# Side-chain substitutions in a minibinder against adenylate kinase

An arginine on a loop of bacterial adenylate kinase lay against both side chains and backbone of the starting design, an 89-residue minibinder. The surrounding site mixed further basic residues with acidic and aromatic ones.

Target sequence: MLYDTCCMNLIIFGPQGSGKGTQADLLAEKYNLAHIETGQIFREIGRENSELGKKIKELNDHKEMIPDEITVDVIKNSLEKVSSQKGVILDSAPRTIGQIEPIEKMLQELNRPIDKAIYITLPYDESVARITKRYACTVCYRHFILGKHISGDEDPCPTCGGPVMQRGDDTPDGVAKRLKTFYEVTVPVIEKYREKGMLIEVDGNQSVEKVFEDIIEEF

Starting binder: MKLRLKSPSGGITVYKLEKNENGEEVQIPIDALIKEADDNGFGKIVEIDREDILSVRELEQYGDEDYLDIILKDYVVMTRLSNIEEIEE

Predicted structure:
Amino acid sequence: MLYDTCCMNLIIFGPQGSGKGTQADLLAEKYNLAHIETGQIFREIGRENSELGKKIKELNDHKEMIPDEITVDVIKNSLEKVSSQKGVILDSAPRTIGQIEPIEKMLQELNRPIDKAIYITLPYDESVARITKRYACTVCYRHFILGKHISGDEDPCPTCGGPVMQRGDDTPDGVAKRLKTFYEVTVPVIEKYREKGMLIEVDGNQSVEKVFEDIIEEF
Amino acid sequence: MKLRLKSPSGGITVYKLEKNENGEEVQIPIDALIKEADDNGFGKIVEIDREDILSVRELEQYGDEDYLDIILKDYVVMTRLSNIEEIEE
């Protein structure tokens, strides 16, 4: 029996601005993982002409949370499509204490118990700074940081010369609400994985390359 | 000039615009425009001529990643913002 032919199964955590998605992509490439990101799943389902898609769209239109049981079911369906020869990295789930047990039970049923949870830390003020200062070119769609790549919001795109704009939700108040939810709701989830001895914690206030090096040194 | 969307791990979906029997517009996922993908849809590269872009639409937050729709004549390309790079041609 080849118990170690099962690939690595990971969870990744981090506040908005921490570079969590970038690190998940790098890990997925290095270790042959499927990056299971709930935002992609919900957006795809919301475009289906189905009762579930209409329900998800309705919840979003009314600014309501998606119920945990729906979240678990859609993650399960996504995981069932992943080759048994690939590992997975779960991004943005579990997000609440109530999701831990249902997700872990579902993963056990799929023979994918979690090996490690990764937490990319970032100081609160740095999260706010990164998000509120990010801009995207409306022509070439590259993104930039005010005060690093551009000097003002009237500066042309450094790559193509087009106008740059900030996202509508990247206001200080919008960012503060999302960070409040992360620290009040999701950090308790992270602490459960720390208590189990499964947590890799790294400082996200570094270059992408250094953060990645710190993560893989813990494997 | 082209946009290149590169996803080592997903976050790109291409839809064809069609109408159902009731005349309602629907988005059907397809493999058009995708040059590279593994069996699970990872490793996608999509190249879009900038001249073909009719509009771009920011999508509402689900999860932690930022997404856009790139609107073409017969297609919509949904992508993570971080997947987008410009290339010279």

All structures and effects described here were computed, and none was determined by experiment. Each candidate was compared with its parent, the best design up to that point.

## L68->I

In the L68->I variant, the predicted interaction with the target was preserved, and the parent was kept. Either side chain on this binder strand only grazed target R167, so moving the branch point probably mattered little.

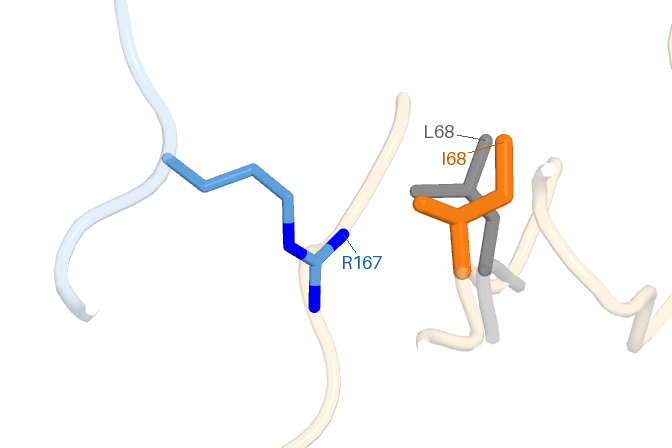
L68->I beside target R167, with the old side chain in gray, the new in orange and target residues in blue. These views use one predicted model apiece and draw its polar contacts as dashes; the discussion ignores those that don't recur across predictions.

## Q27->F and D66->E

Together, Q27->F and D66->E were predicted to be affinity-neutral and were not adopted. Binder F27 rested against target R47, to which the glutamine had hydrogen-bonded. Binder E66 kept the salt bridge to target R134 and gained a hydrogen bond to Q16, but lost the bridge to R167 and lay near the like-charged D170.

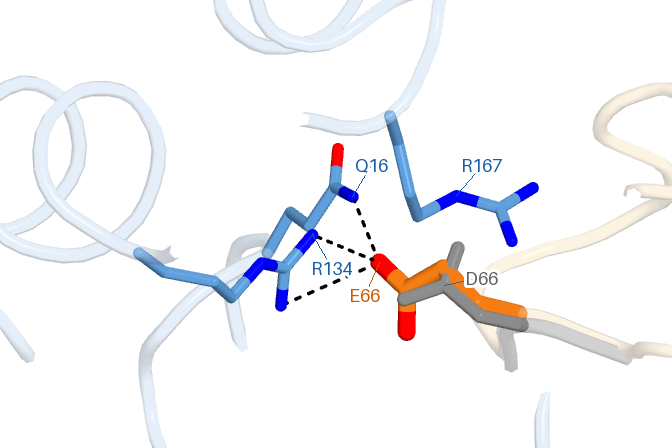
D66->E with target Q16, R134 and R167.

## D38->S

The computed outcome of D38->S was strongly negative for binding, and the candidate could not be placed reliably on the target. Binder D38 had made no persistent target contact, so the interface offered no explanation; the aspartate may have supported the binder's own fold.

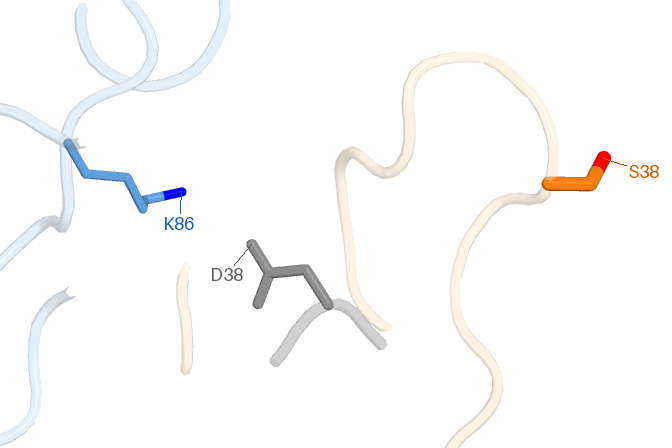
D38->S near target K86, with the variant superposed on the parent's pose.

## F42->R and Y62->W

Predicted binding was enhanced by F42->R with Y62->W, and this candidate became the parent. Binder F42 had only brushed target K86, whereas the arginine lay against Q40 and formed a salt bridge with E44.

In a binder loop, Y62 had contacted target G39, F42, R43 and N60, with hydrogen bonds to the last two. Tryptophan gave up those bonds and G39 but additionally reached I56 and I66. A larger ring plausibly suited this partly hydrophobic pocket, although the gain could not be assigned to either mutation alone.

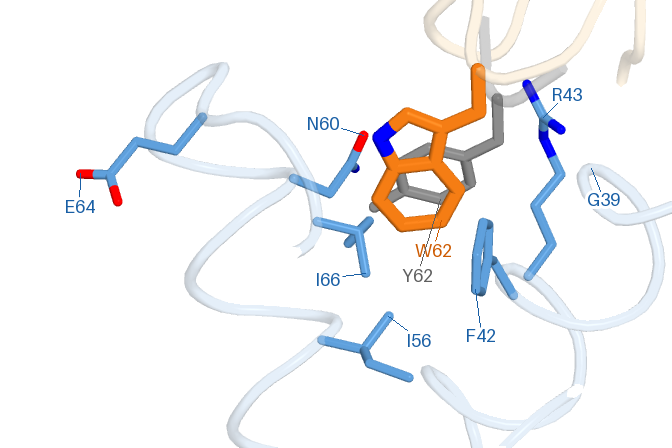
Y62->W among target G39, F42, R43, I56, N60 and I66.

## D66->E

The D66->E variant was predicted to engage the target far less strongly than the parent did. The glutamate retained the salt bridges to target R134 and R167, so its own contacts did not explain the decline. Neighbouring binder E65 lost its hydrogen bond to the backbone of target G21, suggesting that the extra methylene disturbed the strand's fit.

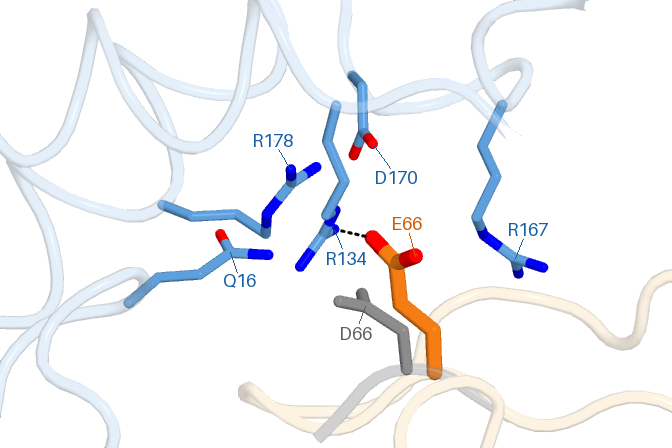
D66->E with target Q16, R134, R167, D170 and R178.

## T13->I and E60->Q

With T13->I and E60->Q, predicted affinity declined sharply. Binder I13 still touched target E44 but lacked the hydroxyl that had hydrogen-bonded to it. Binder Q60 kept its backbone hydrogen bond to target R43 but, being neutral, lost the salt bridge to K63. Either loss could have been responsible.

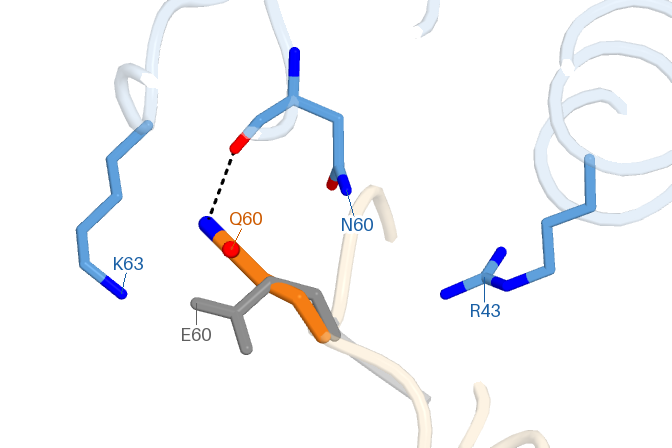
E60->Q with target R43, N60 and K63.

## Y15->K

In the Y15->K variant, the modelled interaction was greatly weakened. The binder's tyrosine had lain against target R47, while the lysine left that residue and scarcely reached E44. An aromatic face can accommodate a guanidinium group, and a flexible cation was presumably a poor substitute.

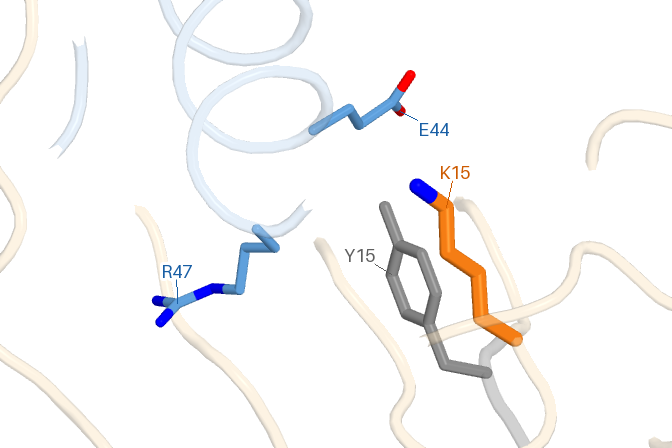
Y15->K with target E44 and R47.

## R80->S

R80->S was predicted to be a strongly affinity-reducing change. Binder R80 had formed a salt bridge with D25 on a target helix, and serine made no lasting target contact. It probably lacked both the reach and the charge needed there.

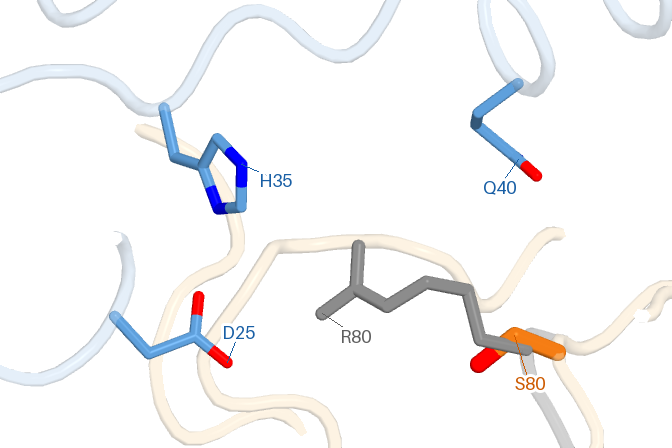
R80->S with target D25, H35 and Q40.

## Q27->F

The computed outcome of Q27->F alone was positive for binding, and it was carried into the new parent. The binder exchanged a hydrogen bond to target R47 for ring packing against it, while binder M78 lost contact with that arginine. Like Y15, the ring may have offered a favorable cation–π surface. In the earlier pairing, D66->E may have masked this benefit, though the parent then was different.

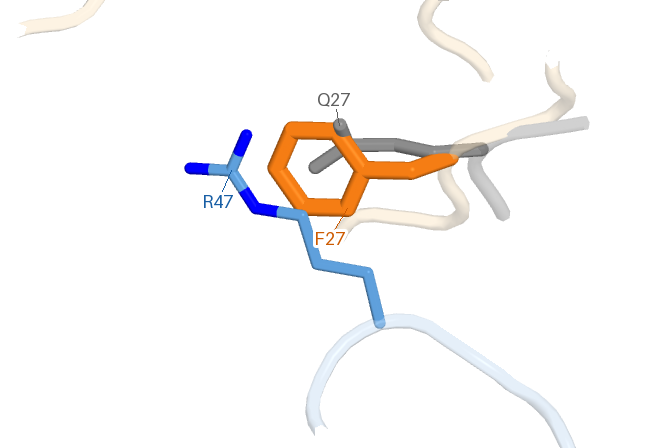
Q27->F against target R47.

## R80->Y

Predicted binding was greatly diminished by R80->Y. The binder's tyrosine reached target D25, but a neutral hydrogen bond replaced the salt bridge, and binder E65 lost its own bridge to target K20. Taken with the serine result, this suggested that the position needed positive charge as well as length.

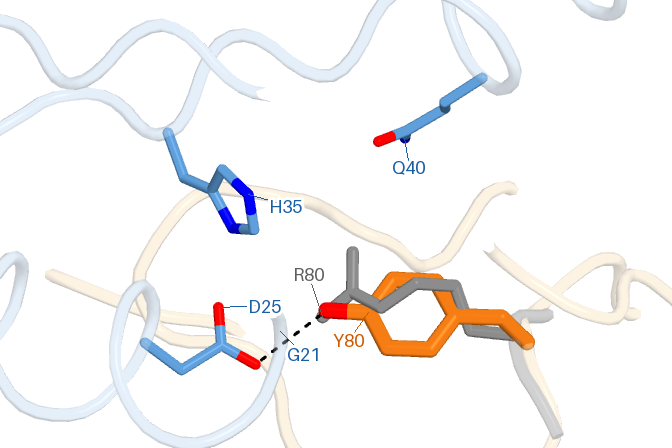
R80->Y with target G21, D25, H35 and Q40.

## E65->L and D66->N

The variant combining E65->L and D66->N was predicted to engage the target less strongly than the parent did. Binder L65 stayed against target E37 but lost the salt bridge to K20 and the hydrogen bond to the G21 backbone. Binder N66 stayed against target R167 but lost the bridges to it and R134, along with a hydrogen bond to Q16. Relief of repulsion from target D91 and D170 apparently did not compensate.

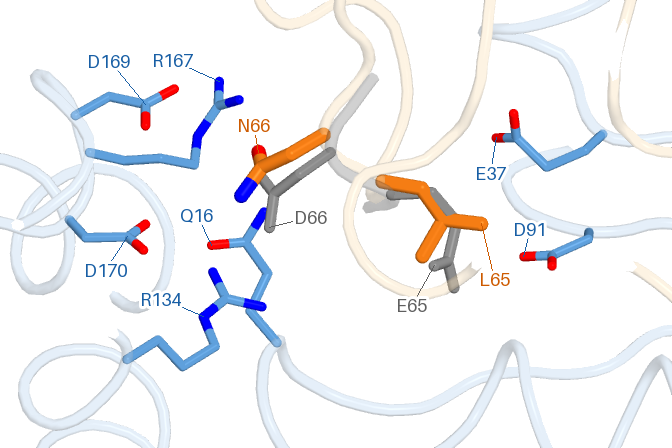
E65->L and D66->N with target Q16, E37, D91, R134, R167 and D170.

## G11->D and E60->Q

For G11->D with E60->Q, computed affinity fell steeply. Binder G11 had hardly touched target Q40, whereas the aspartate lay against it and made a backbone hydrogen bond. Binder Q60 again lost the salt bridge to target K63. This recurrence cast suspicion on E60->Q, but it was never tested alone, and replacing a loop glycine could also have strained the backbone.

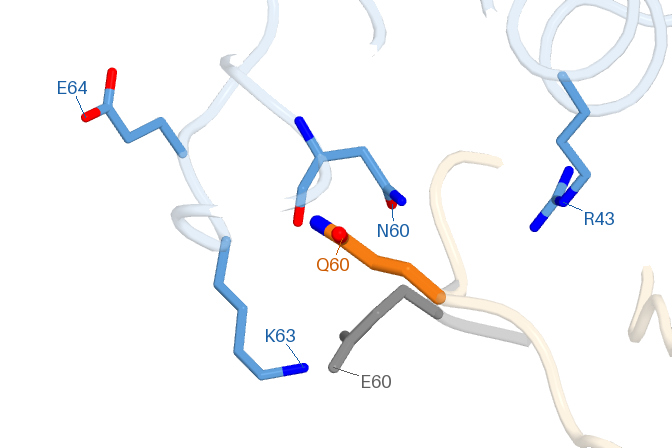
E60->Q with target R43, N60, K63 and E64.

## D39->E

In the D39->E variant, the predicted interaction was essentially unchanged, and the parent was retained. The longer binder side chain turned a marginal contact with target K86 into a salt bridge. Elsewhere, binder L59 lost its backbone hydrogen bond to target R167 and binder L3 left target Y141, which may have offset any gain.

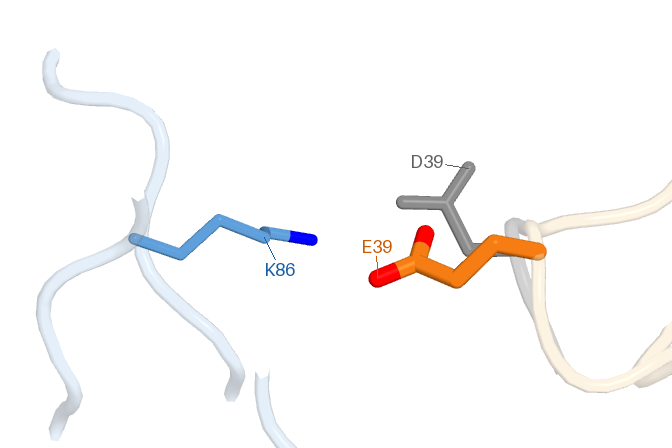
D39->E with target K86.

## E58->L and E86->R

E58->L with E86->R was predicted to reduce affinity substantially, and the pose shifted. Binder E58 had lain along target R167 and hydrogen-bonded to the G168 backbone; leucine contacted M165 instead. At binder position 86, previously in slight contact with target R142 and H143, the arginine pressed against the like-charged R142. Both lost anchoring and repulsion were plausible causes.

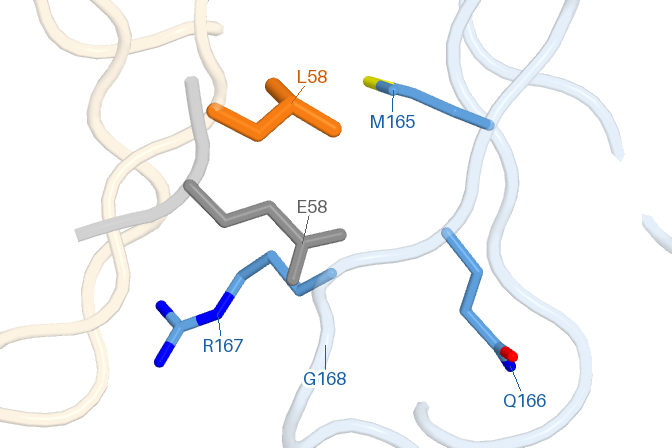
E58->L with target M165, Q166, R167 and G168.

## E58->I and D69->Q

The computed outcome of E58->I with D69->Q was heavily negative for binding, with no reliable pose from which to read new contacts. The mutations removed the binder carboxylates that had engaged the backbone of target G168 and bridged to target R47, respectively. Their separate effects remained unresolved.

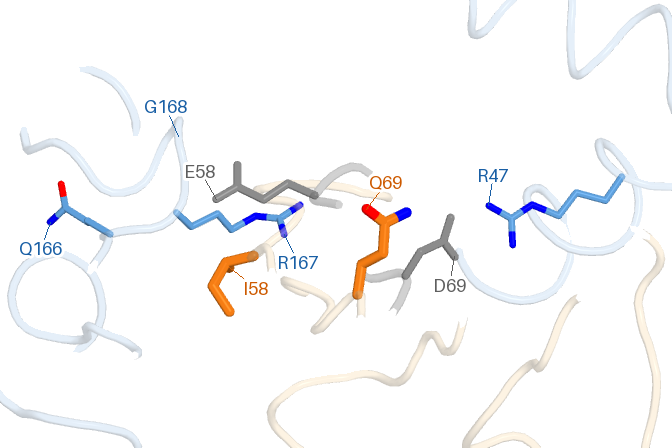
E58->I and D69->Q near target R47, Q166, R167 and G168, with the variant superposed on the parent's pose.

## R42->M

Predicted binding was diminished by R42->M. Binder R42 had contacted target Q40 and paired with E44, whereas methionine, like the original phenylalanine, only skimmed K86. This supported the inference that the arginine's charge contributed to the earlier gain.

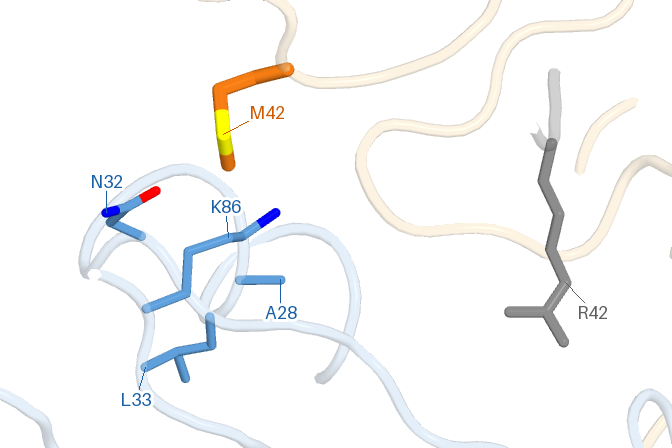
R42->M with target A28, N32, L33 and K86, the parent binder being superposed on the new pose.

## The resulting design and the target's preferences

The best design carried Q27->F, F42->R and Y62->W. Its interface was modelled with confidence, and its predicted binding was far better than that of the starting design.

Final binder: MKLRLKSPSGGITVYKLEKNENGEEVFIPIDALIKEADDNGRGKIVEIDREDILSVRELEQWGDEDYLDIILKDYVVMTRLSNIEEIEE

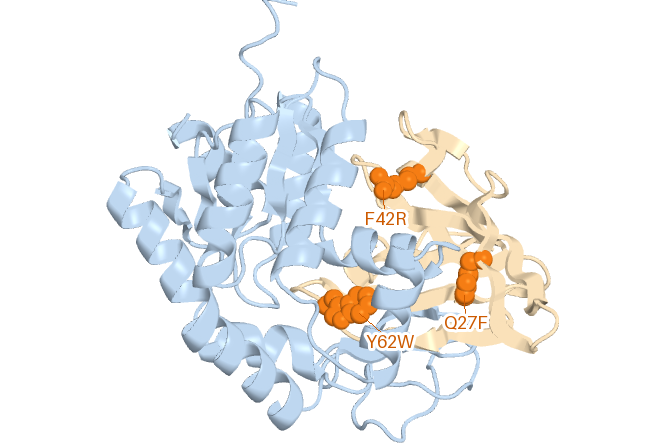
The final complex, with the target in pale blue, the binder in pale orange and side chains that differ from the start as orange spheres.

The predictions favored aromatic rings at binder positions 15 and 27 against target R47, and arginines at binder positions 42 and 80 opposite target E44 and D25. Tryptophan at binder position 62 fitted the pocket of target F42, R43, I56, N60 and I66, although its benefit was never isolated.

They also favored acidic side chains facing the target's basic residues, notably the short binder D66 between target R134 and R167. On the weaker evidence of paired mutations, binder E58, E60, E65 and D69 were worth keeping for target R167 and G168, K63, K20 and R47, respectively, as was the hydroxyl of binder T13 for target E44.

Conservative changes at binder positions 39 and 68 were tolerated without predicted gain. The changes to avoid were neutralizing the established salt bridges, lengthening binder D66, placing added positive charge beside target R47 or possibly R142, and replacing binder D38 with serine, despite its lack of a steady target contact.